# A Nanobody Interface with a Head Decoration Protein

The target is a head decoration protein from an Ignavibacteriota bacterium, or possibly one domain of it. The binding site spans several strands and their adjoining loops.

Target sequence: MSVNPTYNPLNRRAIKFTEDVGRFKFVGYDGKKTGDGELAAGVTEHSFNNGDDGSVITAGTALMMIKAQLTAGTLLKSDLAGDAIAAVQTGDFVLAVLPQDVSANTLAEIELAKFKL

Starting nanobody sequence: QVQLVESGGGLVQAGGSLRLSCAASGNIYSLNVVGWYRQTPGSQRELVATIVNFYKPGAGNTNYVDSVKGRFTISGDNAKNTVYLQMSSLKPEDTAVYYCNLLDIDLSYGRVDSYWGQGTQVTVSS

A model of the two together, with the target as the first chain:
């Protein structure tokens, strides 16, 4: 029944990690998981430890764990843990758009964006 | 360049309805987000509702702040390049200047262009 997720990264950038960060997380320019509604540099494809020189996906699509059931077109921001949640408030940085409906607790392709509500 | 023209504001009694319109000039061929915002004196603009368009007719994703859920509906008419905010069960607290915002988004290059309308006054009397 499950469909293996696909994704298409179009650009990456180097980042110096300043804390341990798991895969599939929004990461800020400071090398930490992105805070609630904050701007991110990109999304991790791999886990990194504090002090690592690693990379994040900055353009195209990436994979992220979608914890709630969401519909196509949902604007996504970071929560406090660097995970994707719906962006619904003034001032939220939108970091991705969900291109298809997704059931709760699904690893899903998301389209990277950067704009503020 | 996109120009936005808002209309439909006015004075209405509590419990009444209004429909705001936001007409955009030109064609929008990219991902776009249209938002209605409102502002009272002494406050910053606050988001009310959004509609996200993926270039597919009838497929806009909508979202609302909690204070308006069930009372307001955002919708689009692609043939008229217009977004509407249908406001029902209006309360005095909904009194504000309502602004339309359009974000024209190019995900390939990360470009976002933001356009605002002039605002339209909505006044809800007791």
């Amino acid at each position: 029944m499950s469909v293996n997720p696909t994704y298409n990264p179009l650009n990456r950038r180097a980042i110096k990690f300043t804390e341990d960060v798991g895969r599939f997380k929004f990461v800020g320019y400071d090398g930490k998981k992105t805070g609630d509604g904050e701007l991110a540099a990109g999304v991790t494809e791999h886990s990194f430890n504090n002090g690592d020189d690693g990379s994040v996906i900055t353009a195209g699509t990436a994979l992220m764990m979608i914890k709630a059931q969401l519909t196509a077109g949902t604007l996504l921001k970071s929560d406090l843990a660097g995970d994707a949640i719906a962006a619904v408030q003034t001032g939220d940085f939108v970091l991705a758009v969900l291109p298809q409906d997704v059931s709760a607790n699904t690893l899903a392709e998301i389209e990277l964006a950067k704009f503020k509500l | 360049q996109v120009q936005l023209v808002e209309s439909g504001g006015g004075l209405v009694q509590a419990g009444g309805s209004l429909r705001l319109s936001c007409a955009a000039s030109g064609n929008i061929y990219s991902l776009n987000v249209v938002g209605w915002y409102r502002q009272t004196p002494g406050s910053q603009r606050e988001l009310v509702a959004t509609i996200v368009n993926f270039y597919k007719p009838g497929a806009g994703n909508t979202n609302y702040v909690d204070s308006v859920k069930g009372r307001f509906t955002i919708s689009g008419d692609n043939a008229k390049n217009t977004v509407y905010l249908q406001m029902s069960s209006l309360k005095p607290e909904d009194t504000a200047v309502y602004y339309c915002n359009l974000l024209d988004i190019d995900l390939s290059y990360g470009r976002v262009d933001s356009y605002w309308g002039q605002g339209t006054q909505v006044t809800v009397s007791s």

All structures and outcomes here are computed predictions, not measurements. Numbering runs sequentially along each chain, without an antibody scheme.

In the starting model, the binder's CDR1 and CDR2 meet target Gly73, Leu75 and Val97, while CDR3 lies along target Glu111, Ala113 and Phe115. The framework adds contacts of its own. Each mutant is made from the running best, initially this starting design, and compared with it.

## The surface around target Leu75 and Phe115

Val112Leu, in CDR3, produces weaker predicted binding. Leucine rests on target Phe115 just as valine does. Elsewhere, binder Leu47 gains contact with target Leu117, and binder Leu107 loses target Ala113. The longer side chain may disturb the seating of the loop.

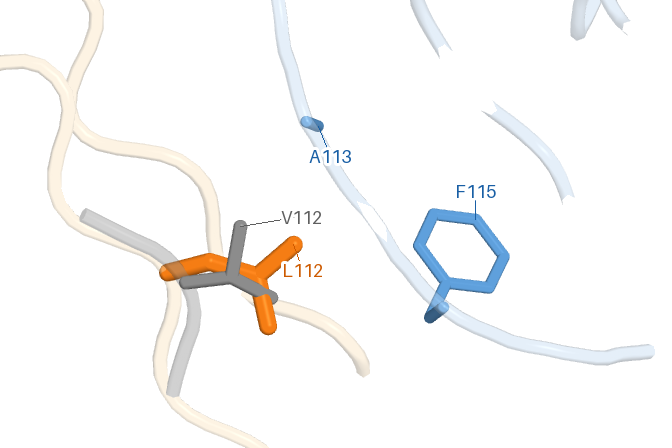
Val112Leu near target Ala113 and Phe115, with the old binder overlaid on the new pose, the old side chain gray, the new one orange and target residues blue. Each close-up shows one of several predicted models, with close polar atoms joined by dashes; a bond that most other predictions lack is treated as absent in the text.

Val33Lys, in CDR1, is predicted to render the binder far less potent at binding the target. Valine sits against target Leu75, whereas the lysine mutant cannot be placed reliably. A long, charged side chain probably suits this nonpolar spot poorly.

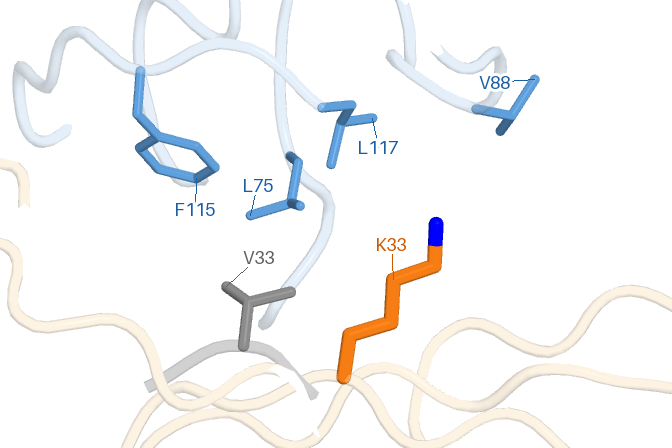
Val33Lys with target Leu75, Val88, Phe115 and Leu117.

The computed affinity of Leu31Ile/Val33Ile/Ile105Phe/Val112Asp comes out far behind the running best. Beforehand, binder Leu31 grazes target Val97, binder Val33 meets target Leu75, and both CDR3 residues lean on target Phe115. Afterward, no dependable pose emerges. Crowding or a charge beside the aromatic ring could be responsible, but no single replacement can be blamed.

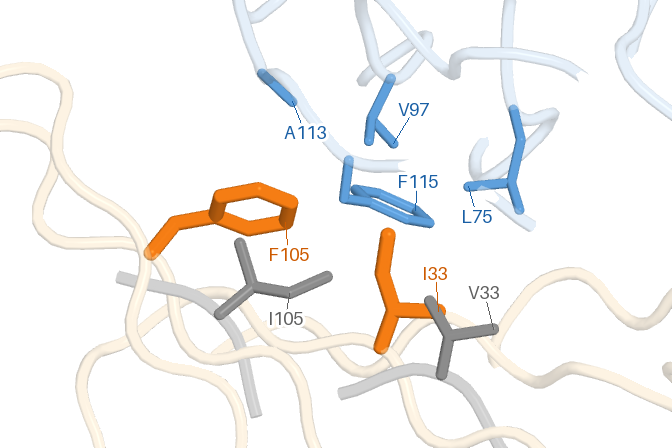
Val33Ile and Ile105Phe with target Leu75, Val97, Ala113 and Phe115.

What Val52Phe/Phe54Asn produces in CDR2 is weaker modelled binding. Phe52 retains valine's contacts with target Gly73 and Leu75 and adds Thr74. Asn54 exchanges packing against target Gly73 and Val97 for hydrogen bonds to Thr71 and the Ala72 backbone.

The pose shifts, creating contacts that include a salt bridge from binder Lys56 to target Asp101. However, binder Val33 leaves target Leu75, and binder Leu47 loses both its packing and its hydrogen bond with target Thr90. These losses appear to outweigh the gains.

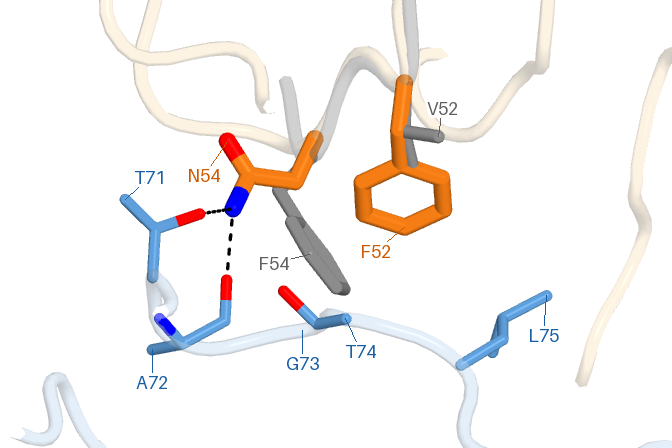
Val52Phe/Phe54Asn along target Thr71 to Leu75, with the old binder overlaid on the new pose.

Val33Asp/Phe54Asn/Leu103Ile/Val112Ile is expected to make the nanobody a much poorer binder. The original residues cover target Leu75, Gly73, Val97 and Phe115, but the mutant's placement is too uncertain to assign contacts. A charge at binder position 33 is again a suspect, although its effect is not isolated.

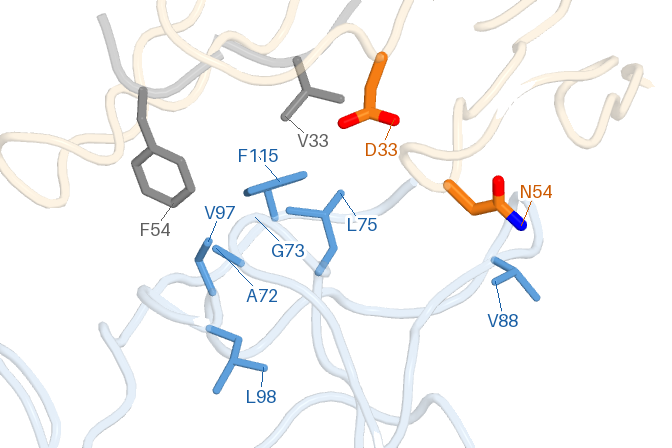
Val33Asp and Phe54Asn with target residues including Gly73, Leu75 and Val97.

## CDR3 and the target's C-terminal strand

The predicted affinity of Val112Tyr falls behind that of the running best, still the starting design. Tyrosine keeps valine's contact with target Phe115 and also reaches Lys114, so the contacts alone do not explain the decline. Together with the leucine result, it suggests that extra bulk is unwelcome here.

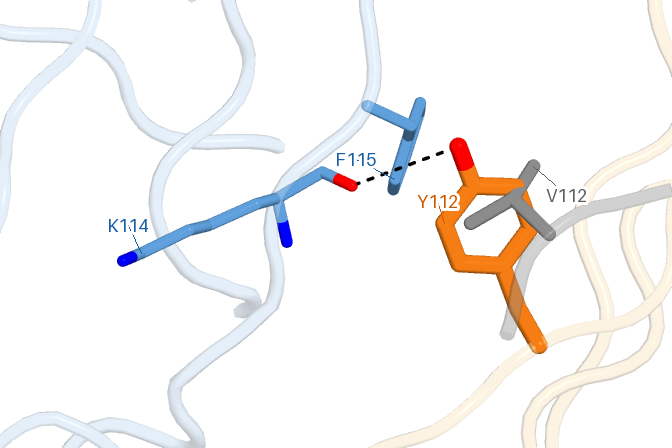
Val112Tyr beside target Lys114 and Phe115.

Leu103Tyr produces much tighter predicted binding and becomes the running best. Like leucine, tyrosine lies against target Phe115, but it also forms a hydrogen bond to the backbone of target Lys116. A ring tipped with a hydroxyl seems well matched to a nonpolar surface beside an accessible backbone. Meanwhile, binder Ile105 takes over the contact with target Ala113 from binder Leu107, and binder Leu47 gains target Leu117.

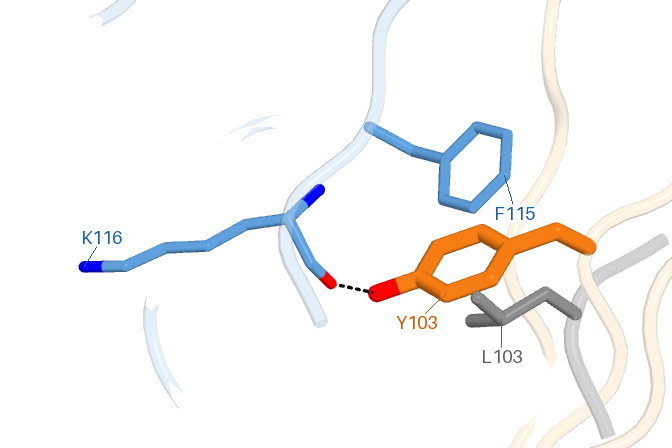
Leu103Tyr beside target Phe115 and Lys116.

Tyr103Leu/Ser108Tyr renders the binder less potent in modelled binding. Restoring leucine preserves contact with target Phe115 but removes the hydrogen bond to Lys116, and binder Ile105 loses target Ala113. Binder Ser108 only brushes target Leu10, and its replacement finds no lasting partner. The reversal at position 103 is the likelier cause, given the preceding mutant, and Tyr103 stays.

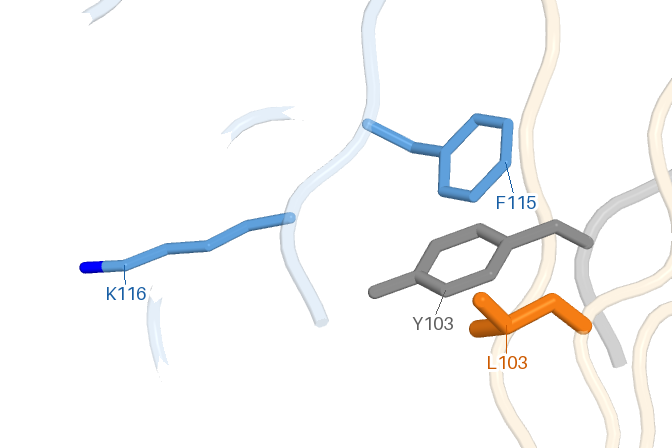
Tyr103Leu beside target Phe115 and Lys116.

## The binder loops around target Gly73 and Glu111

The computed affinity of Phe54Ile/Leu107Val comes out ahead, and both replacements are carried forward. In the Tyr103 design, binder Phe54 touches target Val97 and Pro99; isoleucine instead settles against target Ala72 and Gly73. Valine keeps leucine's contact with target Glu111. Smaller nonpolar side chains may fit more comfortably, though their separate contributions are unknown.

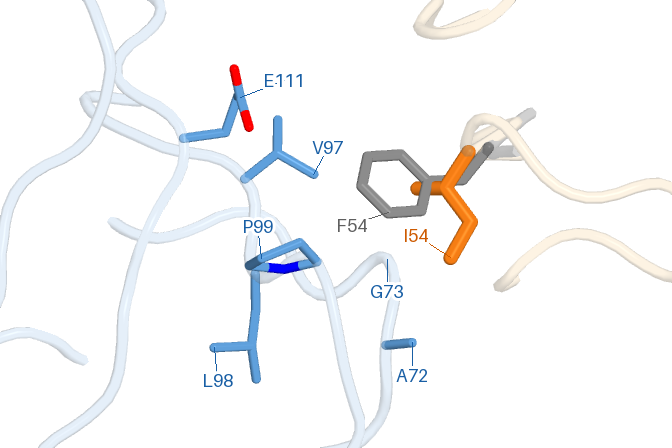
Phe54Ile with target residues including Ala72, Gly73, Val97 and Pro99.

Gly58Ser, in CDR2, leaves predicted binding essentially unaltered. Neither residue makes a persistent contact with the target, which plausibly explains the indifference. The running best keeps glycine.

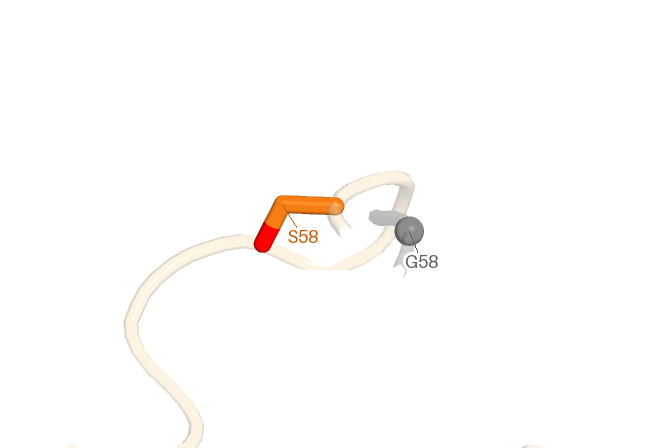
Gly58Ser, with no target residue near enough to be drawn.

Val107Tyr/Gly110Arg, in CDR3, is predicted to make the binder less potent at binding and is not retained. Where valine rests on target Glu111, tyrosine only skims Leu10, Glu111 and Leu112. Arginine turns glycine's faint contact with target Ala59 into packing against Ala59 and Asn11, while binder Ile54 loses target Ala72. The larger pair may extend the loop's reach at the expense of its fit.

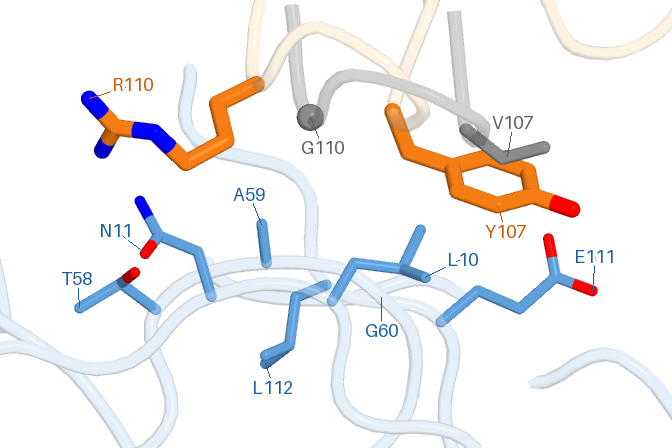
Val107Tyr/Gly110Arg with target residues including Leu10, Asn11, Ala59 and Glu111.

Set against the running best, Leu31Met/Val52Thr/Pro57Tyr/Ser114Ala comes out ahead in modelled affinity, and all four replacements are kept. Flexible methionine lies against target Val97 and Glu111, which leucine scarcely reaches. Threonine, similar in shape to valine, preserves contact with target Gly73 and Leu75 while adding a hydrogen bond to the Gly73 backbone.

Binder positions 57 and 114 have no consistent target contact before or after, and binder Asn61 loses its packing against target Ala72. The contacts point toward Met31 and Thr52, but neither is tested alone.

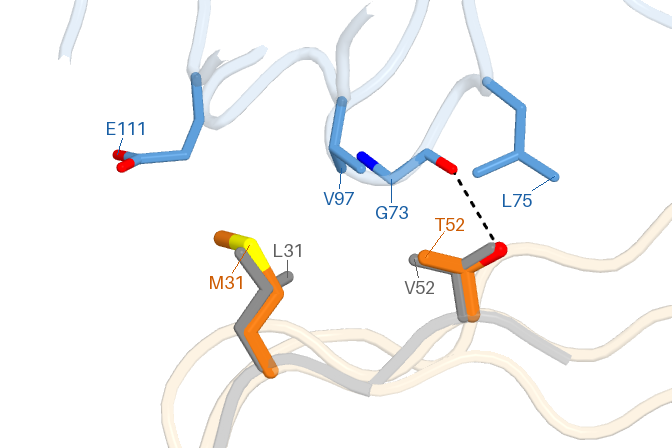
Val52Thr and Leu31Met with target Gly73, Leu75, Val97 and Glu111.

What Tyr55His/Ile105Glu produces is far weaker predicted binding. Neither residue at binder position 55 engages the target steadily. Binder Ile105 sits on target Ala113, whereas glutamate, in a different pose, hydrogen-bonds to the backbone of target Gly22, touches Lys25 and forms a salt bridge with target Lys33. The charge may be incompatible with the original nonpolar seat, so these new bonds probably reflect displacement.

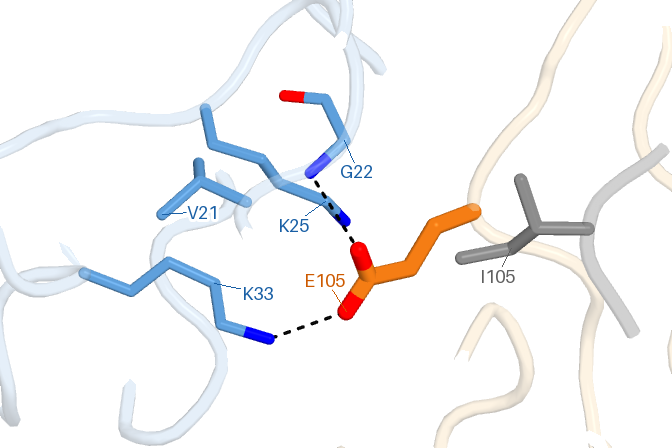
Ile105Glu with target Val21, Gly22, Lys25 and Lys33, with the old binder overlaid on the new pose.

Ile54Lys lowers the binder's expected binding strength. Lysine forms a salt bridge with target Glu111 but gives up isoleucine's contacts, which in the running best are target Ala72, Gly73 and Pro99. Binder Met31 also loses target Glu111, and binder Thr52 loses target Leu75. One charge pair apparently cannot repay the lost packing.

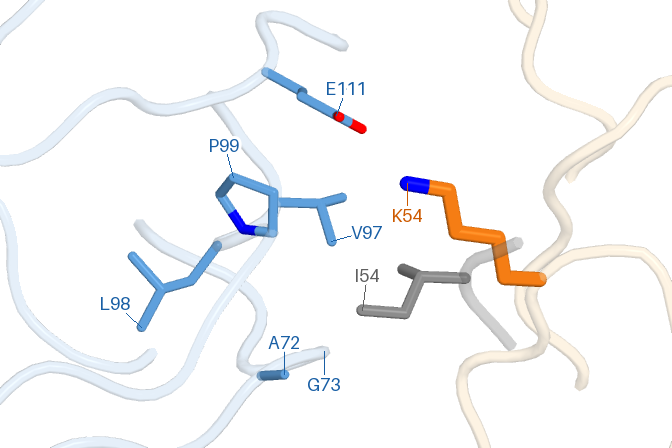
Ile54Lys with target residues including Ala72, Gly73, Pro99 and Glu111.

The predicted affinity of Tyr55Met comes out about even with the running best. Neither side chain holds a stable target contact, suggesting that this CDR2 position contributes little. Tyrosine remains.

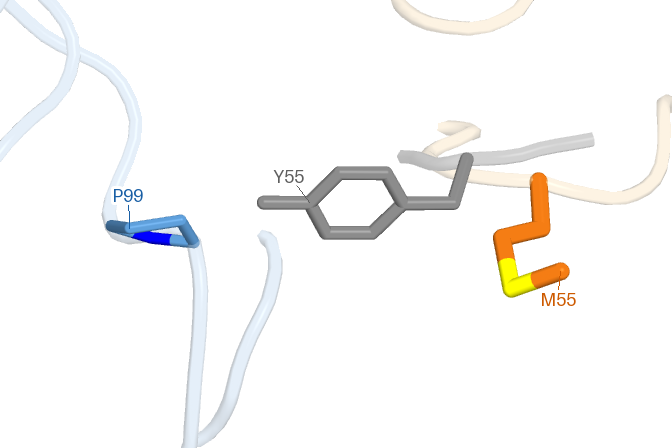
Tyr55Met near target Pro99.

## The interface as a whole

The best design overall is Leu31Met/Val52Thr/Phe54Ile/Pro57Tyr/Leu103Tyr/Leu107Val/Ser114Ala. Its interface is modelled with confidence, and its predicted binding is far stronger than that of the starting nanobody.

Final sequence: QVQLVESGGGLVQAGGSLRLSCAASGNIYSMNVVGWYRQTPGSQRELVATITNIYKYGAGNTNYVDSVKGRFTISGDNAKNTVYLQMSSLKPEDTAVYYCNLYDIDVSYGRVDAYWGQGTQVTVSS

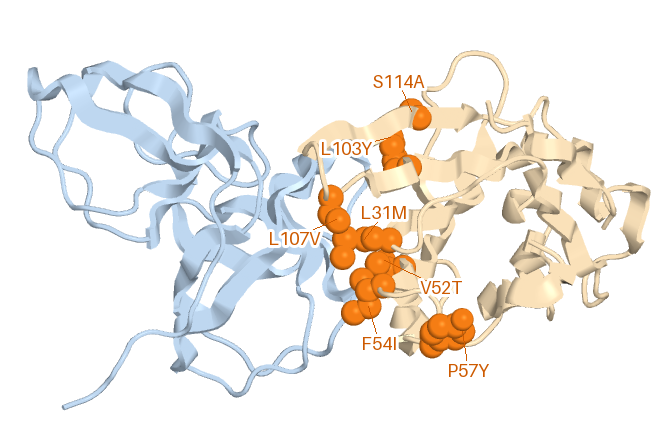
The final complex, with the target pale blue, the binder pale orange and side chains that differ from the start shown as orange spheres.

For this target, the predictions favor close nonpolar packing supplemented by hydrogen bonds to the target backbone. The clearest preference is tyrosine at binder position 103, which engages target Phe115 and Lys116. Binder Val33, Ile105, Val107 and Val112 supply compact side chains against target Leu75 and the strand from Glu111 to Phe115. Binder Met31, Thr52 and Ile54 cover the surface around target Gly73 and Val97, although they, like Val107, enter only in combinations. In the framework, Tyr37, Leu47, Asn61 and Asn63 hold target Leu117 and the loops around Thr71 and Thr90.

The predictions disfavor lysine at binder positions 33 and 54, probably acidic residues at 33 and 105, and larger side chains such as leucine or tyrosine at 112. They also argue against gaining a salt bridge or hydrogen bond at the cost of established packing.